# Substitutions in a minibinder against a Paraprevotella xylaniphila protein

The target is a conserved domain protein from Paraprevotella xylaniphila.

Target sequence: MSQKVVPRIFLSIPGEWKFKLVVQNEKKDTIRVSKVENVEVWFPDPLEIEAALSDDMYEAWNETLEDASEMGRREKSFWIYAVAKNGEVSVQRDEIKDGPWIMNCDETAHTDFTAPEIISPLDPLDEAWYPIGFFHTHTPLTYCPPEAHRGVGFSGGDIQAVGAHGIAFYLL

Starting binder: LRPRQRILHREFDLPGGRRVTVDAILNPDGSVDIIVTMSEGLIVTAELTPVDPDPPGADPFSVTVPSRERDR

Here is the predicted structure of the unmutated complex.
Amino acid sequence: MSQKVVPRIFLSIPGEWKFKLVVQNEKKDTIRVSKVENVEVWFPDPLEIEAALSDDMYEAWNETLEDASEMGRREKSFWIYAVAKNGEVSVQRDEIKDGPWIMNCDETAHTDFTAPEIISPLDPLDEAWYPIGFFHTHTPLTYCPPEAHRGVGFSGGDIQAVGAHGIAFYLL
Amino acid sequence: LRPRQRILHREFDLPGGRRVTVDAILNPDGSVDIIVTMSEGLIVTAELTPVDPDPPGADPFSVTVPSRERDR
Repeated sequence: MSQKVVPRIFLSIPGEWKFKLVVQNEKKDTIRVSKVENVEVWFPDPLEIEAALSDDMYEAWNETLEDASEMGRREKSFWIYAVAKNGEVSVQRDEIKDGPWIMNCDETAHTDFTAPEIISPLDPLDEAWYPIGFFHTHTPLTYCPPEAHRGVGFSGGDIQAVGAHGIAFYLL
Repeated sequence: LRPRQRILHREFDLPGGRRVTVDAILNPDGSVDIIVTMSEGLIVTAELTPVDPDPPGADPFSVTVPSRERDR
């Protein structure tokens, strides 16, 4: 006897969602329509994330400063996860990643923040890593001529990514 | 952060001794999985509508679960 596996329906955009089920037989006759159900999708508290990983954020910043020289500079980044394991939840990061080297003072540093694939196990006790944030640094211009400059803060790409993924972005 | 937990459970008894079960699971990141389990021979479509999303960009959608999954 084969076990029936039903694909999960995943809701990741924060807010209230309504859903109903329409049940059909093999002839596609509707035999049941459920009442409307309500569920709420949350957004993790950014302050809780920051409190958990502030040392890690400064570690990545210190690496950014150490890499900056007359020869070049690069950003550091990591993904932030809610990790469910053995019935407990914690905040963790992945490895600190290096962006590409930027050798010119008038060139903007770049970090790839392609979102990781979300994996939610069927067994609630299985270990699972849920992306909840992305951290990156911008490089200093300490070793550049005074006329060199760049925009400060989040780029348009950063803002669009926040809206599309429903996750927190962090910048130093 | 919240532990992974079931926030909704429904069962539907249907003609011919058939059933549909739906569970909604809240994940630690705040996302929700909706898991539909059903007897063979049924087709279930879930219709999902966001209520006043922020930012705008979430649209209503439907997911149809086939009555049988085969690897042929």

All structures and binding effects here are computed predictions, not measurements.

## F61Q

Problem: Is any binding benefit predicted from F61Q?

Solution: No benefit, no harm, so the starting design remains the running best. In the binder's fifth strand, F61 packs against target L11 and W17. Glutamine keeps only W17, while binder D13 gains a backbone hydrogen bond to target R32. The aromatic ring appears dispensable here.

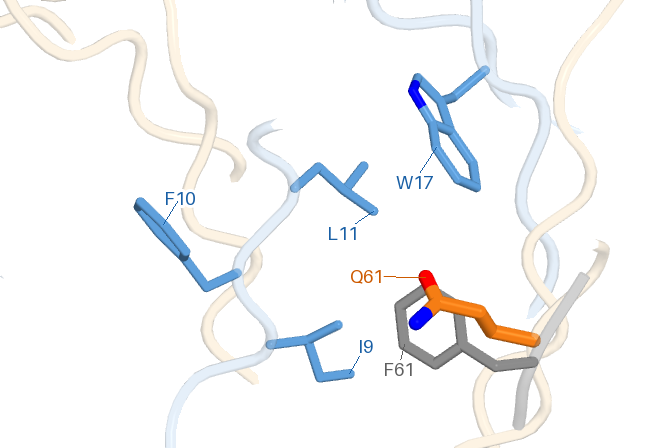
F61Q near target L11 and W17, with the old side chain gray, the new one orange and target residues blue. These views use one predicted model apiece and draw its polar contacts as dashes; the text counts only contacts that most of the models share.

## V36I

Problem: Indicate whether V36I raises, lowers or preserves predicted binding.

Solution: It preserves it, and the running best stands. V36, in the binder's third strand, only grazes target V6 and L21. The larger isoleucine also brushes target V5, P7 and I9, probably too lightly to matter.

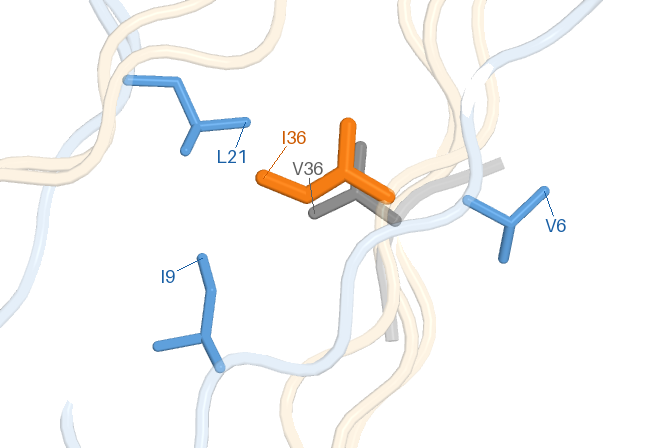
V36I with target V6, I9 and L21.

## D33N

Problem: What is the predicted binding verdict on D33N?

Solution: Strongly unfavorable, so D33 stays. This third-strand aspartate forms a salt bridge with target R8 and a hydrogen bond to target S120. Asparagine is similar in size but neutral, and the candidate has no reliable pose, suggesting that the charge helps position this design.

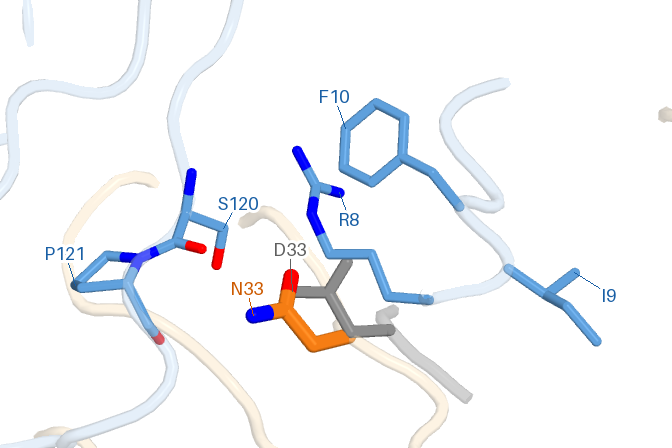
D33N laid onto the earlier pose, near target R8 and S120.

## L8F

Problem: Going by the prediction, is L8F a keep, a cut or indifferent?

Solution: Indifferent; binding is flat and L8 stays. This first-strand leucine lies against target E37. Phenylalanine also reaches target V39, as does binder V32 in this candidate. There seems to be room for a ring but little reward.

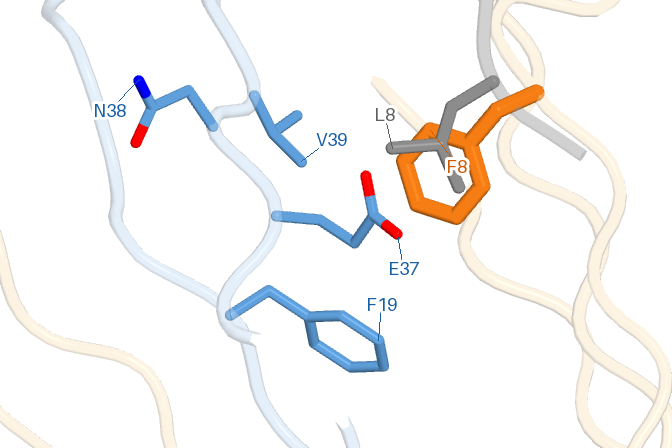
L8F with target F19, E37 and V39.

## R2Y

Problem: Is predicted binding lower or higher after R2Y?

Solution: Neither; it is essentially the same, and R2 stays. In the binder's N-terminal loop, both arginine and tyrosine rest on target W42, so the charge seems unnecessary. Tyrosine adds a hydrogen bond to the target F43 backbone, and binder L1 and D13 gain contacts, without net benefit.

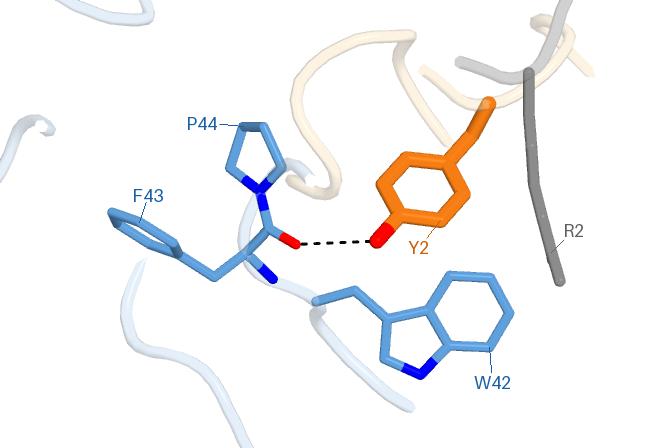
R2Y with target W42, F43 and P44.

## V44I

Problem: For V44I, indicate the direction of any change in predicted binding.

Solution: No directional change, so V44 stays. Both side chains pack from the binder's fourth strand against target L21 and V23, a greasy patch that apparently accepts either. Binder G41 loses its backbone hydrogen bond to target E26 at no evident cost.

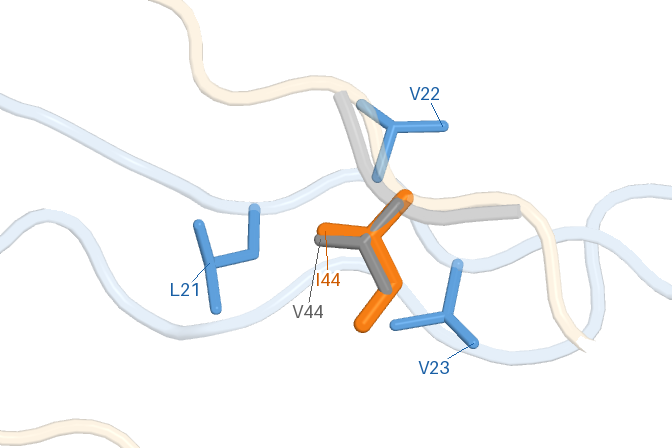
V44I with target L21, V22 and V23.

## L1V

Problem: Does L1V bring any predicted binding benefit?

Solution: Yes, and this candidate becomes the running best. The binder's N-terminal leucine packs against target P44, A82, V89 and V91, and its backbone hydrogen-bonds to target E48. Valine keeps that bond and the packing on V89 and V91, but gives up P44 and A82. A compact side chain may seat more easily, though the contacts alone do not explain the gain.

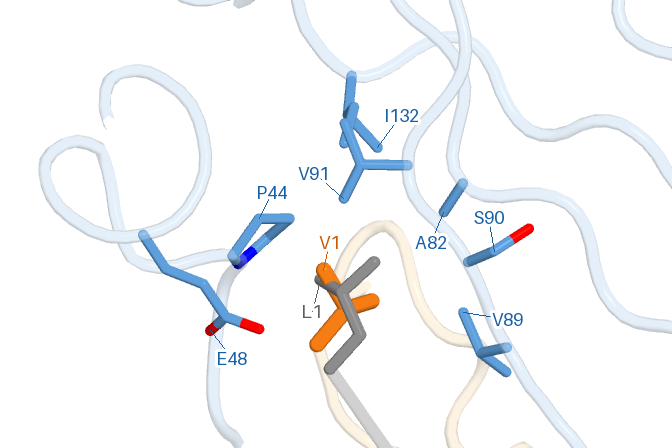
L1V with target P44, E48, A82, V89 and V91.

## Q5I/L8R/I34V

Problem: Does Q5I/L8R/I34V raise, lower or preserve predicted binding?

Solution: It lowers it sharply and is dropped. In the running best, first-strand Q5 skims target W42, and L8 packs against target F19 and E37. Third-strand I34 pairs its backbone with target V6 and packs against V6, I9 and F19. The candidate has no dependable pose. A charge beside F19 or a smaller residue at 34 could weaken this hydrophobic cluster, but no substitution is isolated.

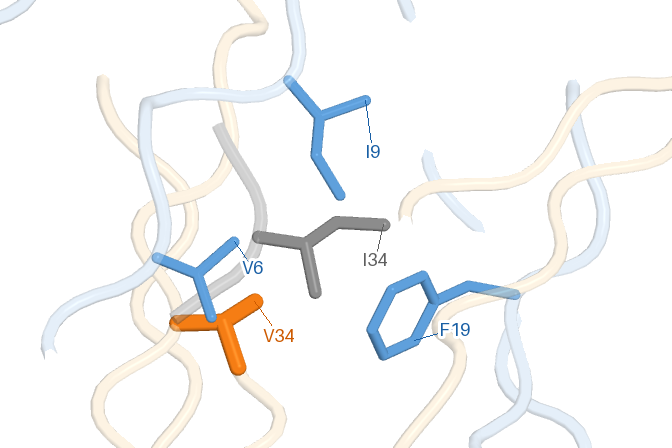
I34V with target V6, I9 and F19.

## R2W/L14Y/R68N

Problem: What verdict does the prediction give on R2W/L14Y/R68N?

Solution: Unfavorable: much weaker binding, so none is kept. Binder R2 rests on target W42, first-strand L14 lies along target R32, and loop residue R68 hardly reaches target E26. The candidate cannot be placed with confidence. The new rings may crowd their neighbors, although position 2 tolerates tyrosine and the cause is unresolved.

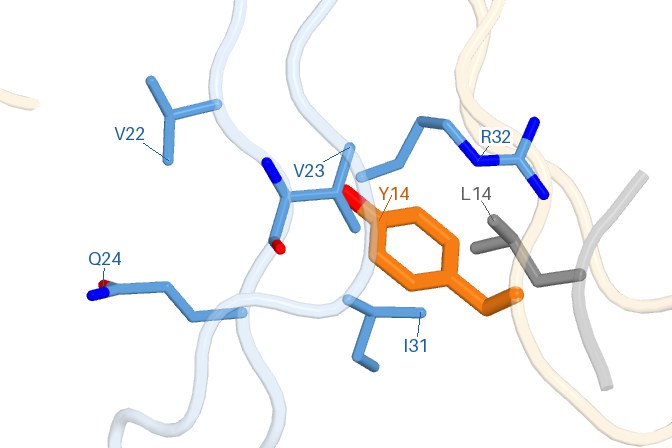
L14Y laid onto the earlier pose, near target V23, I31 and R32.

## L8R/P28I/S31W

Problem: Make a call on L8R/P28I/S31W from its predicted binding: keep, cut or indifferent?

Solution: Cut; binding worsens greatly. Binder L8 touches target F19 and E37, loop residue P28 sits against target V89 and Y130, and third-strand S31 lies against target R8 and F10. No trustworthy pose emerges. Losing proline may loosen the turn, and tryptophan may overfill serine's space. L8R now appears in two candidates that fare badly, but is never tested alone.

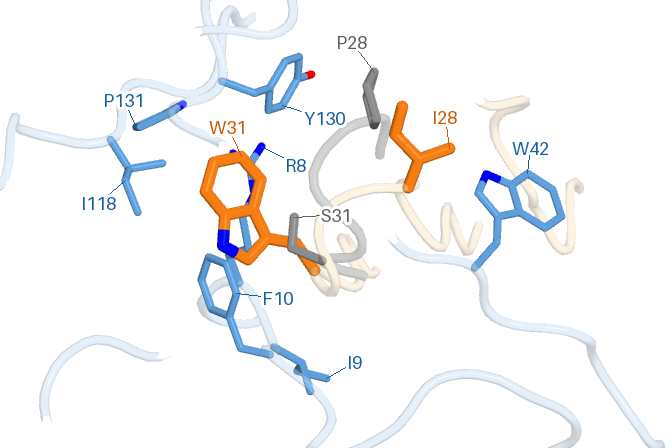
S31W and P28I laid onto the earlier pose, near target R8, F10 and Y130.

## D59N/V63M/V65A

Problem: After D59N/V63M/V65A, is modelled binding lower or higher?

Solution: Lower, so the running best stands. Binder loop residue D59 grazes target S12 and W17, while fifth-strand V63 and V65 pack against target V6 and K4, respectively. In the candidate the pose shifts: N59 has no stable partner, and M63 and A65 merely brush target L171 and L172. Binder I34 loses target I9, and binder R4 approaches the like-charged target R8. The valines may help hold the strand in place, though the substitutions cannot be separated.

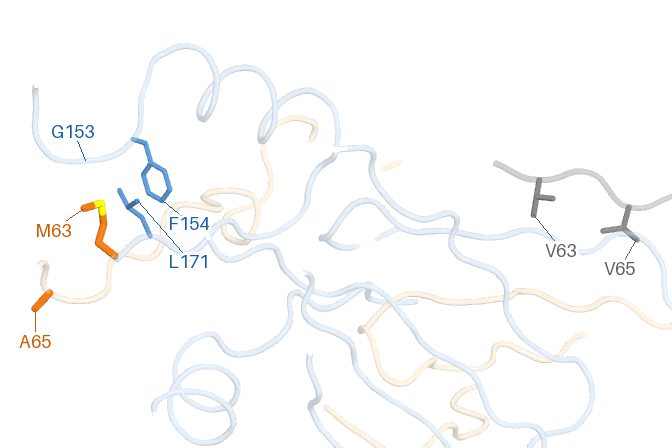
V63M and V65A near target G153, F154 and L171, with the old binder laid onto the new pose.

## V32L/E40P/L48M

Problem: In which direction, if any, does V32L/E40P/L48M move predicted binding?

Solution: Upward, and all three join L1V in the running best. In the binder's third strand, L32 keeps valine's backbone hydrogen bond to target I9 and adds packing against target L11 and F19. In the fourth strand, M48 retains target W17 and F19 but releases L11. Loop residue E40 has no steady partner, and proline there only grazes target M1.

Elsewhere, binder P3 gains target G87 and E88, and binder P28 gains target A82. Binder D33 loses its salt bridge with target R8, so that pairing is not essential in this design. Better filling of the hydrophobic patch is a plausible reason for the gain, but the credit belongs to the set.

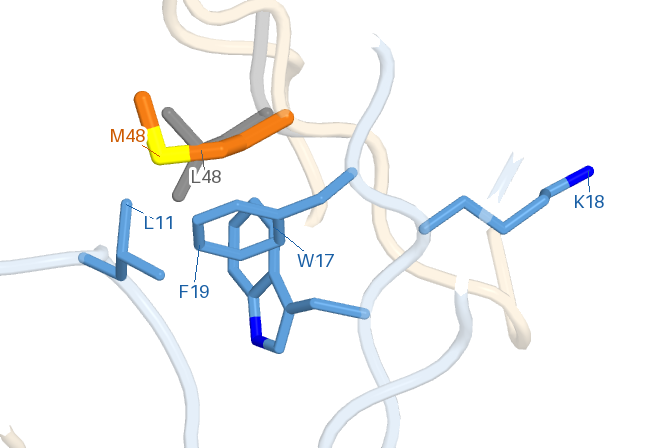
L48M with target L11, W17 and F19.

## E47D

Problem: Is there a predicted binding benefit from E47D?

Solution: None. It is a major liability, so E47 stays. This fourth-strand glutamate pairs its backbone with target K20, packs along the lysine and forms a salt bridge with it. Aspartate keeps the pairing and packing but loses the bridge, probably because it is one carbon shorter. Binder V22 and L32 gain packing, while binder V1 and P3 lose some.

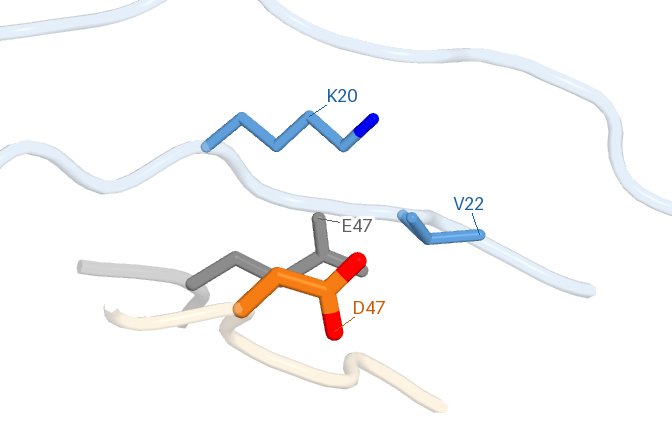
E47D with target K20 and V22.

## E47L

Problem: Say whether E47L is expected to raise, lower or preserve binding.

Solution: It lowers it greatly and is discarded. Leucine keeps the backbone hydrogen bond to target K20 but loses both the salt bridge and the packing. Binder P3 and R4 also lose contacts. Together with E47D, this suggests the position needs both negative charge and reach.

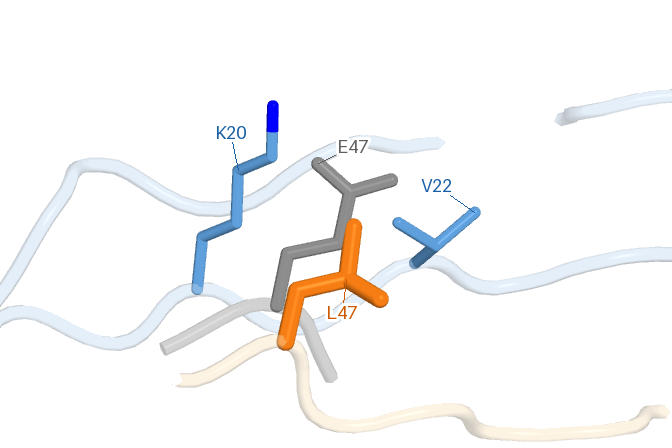
E47L with target K20 and V22.

## I34K

Problem: What is the computed binding verdict on I34K?

Solution: Unfavorable: far weaker binding, so I34 stays. The isoleucine pairs its backbone with target V6 and packs against V6 and I9. With lysine, no credible pose is found, probably because a charge is costly among these nonpolar side chains.

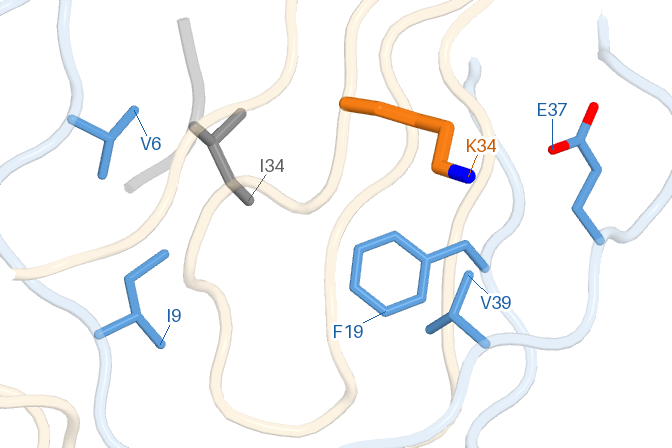
I34K laid onto the earlier pose, near target V6, I9 and F19.

## L8F/R18E/V65L

Problem: On predicted binding, is L8F/R18E/V65L a keep, a cut or indifferent?

Solution: Cut; binding worsens. Binder F8 keeps target F19 and E37 and adds L21. Second-strand R18 brushes target I31, whereas glutamate finds no lasting partner, and position 65 trades target K4 for V6. Binder A46 gains packing, but R10, V20 and I43 lose some. L8F alone is neutral in the starting design, which points tentatively to the other substitutions or the combination.

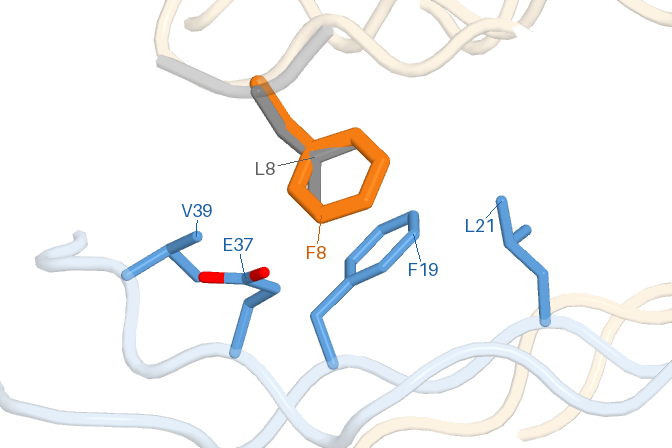
L8F with target F19, L21, E37 and V39.

## L8I/V22M/E47S

Problem: Does predicted binding end up lower or higher with L8I/V22M/E47S?

Solution: Much lower, and the running best stands. Binder I8 keeps target F19 and trades E37 for V39, while second-strand M22 adds target F19 to valine's contact with L21. S47 retains only the backbone bond to target K20, and binder V1 and P3 lose packing. The missing salt bridge is the likeliest cause, given the other results at 47, though E47S is not isolated.

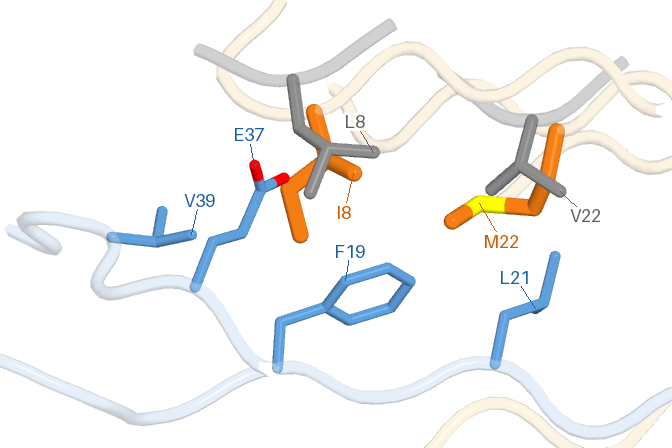
L8I and V22M with target F19, L21, E37 and V39.

## The overall best

The best design carries L1V/V32L/E40P/L48M. Its predicted binding is far better than the starting design's, and its interface is modelled with confidence.

Final binder: VRPRQRILHREFDLPGGRRVTVDAILNPDGSLDIIVTMSPGLIVTAEMTPVDPDPPGADPFSVTVPSRERDR

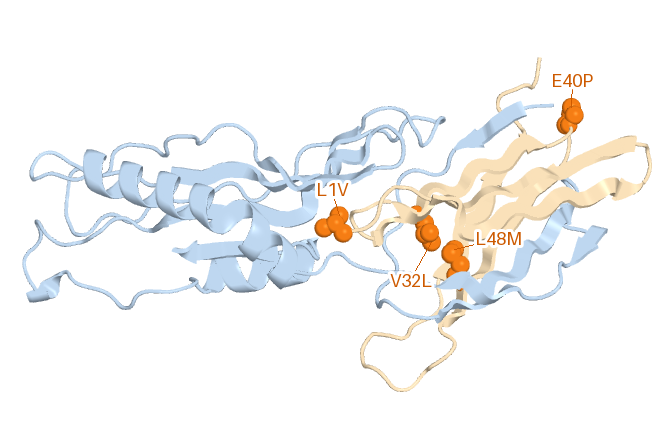
The final complex, with the target pale blue, the binder pale orange and side chains that differ from the start as orange spheres.

## What this target wants from a binder

The predictions favor extensive backbone pairing, with the binder's third strand running along target S2 to I9 and its fourth strand and following loop along target E16 to Q24. Hydrophobic side chains support this pairing: binder I34 against target V6 and I9, L32 against L11 and F19, and M48 against W17 and F19. The last two are supported only as a set with P40.

The clearest polar preference is glutamate at binder position 47, long enough to reach target K20. Aspartate at 33, near target R8 and S120, is favored over asparagine, and valine at position 1, against target V89, is favored over leucine. Binder positions 2, 8, 36, 44 and 61 each tolerate the single substitution tried there, without gain.

The predictions argue against shortening or neutralizing E47, neutralizing D33 and placing a charge at 34. Evidence from combined substitutions also urges caution with arginine at 8, bulky rings at 14 and 31, and replacing P28 or the valines at 63 and 65.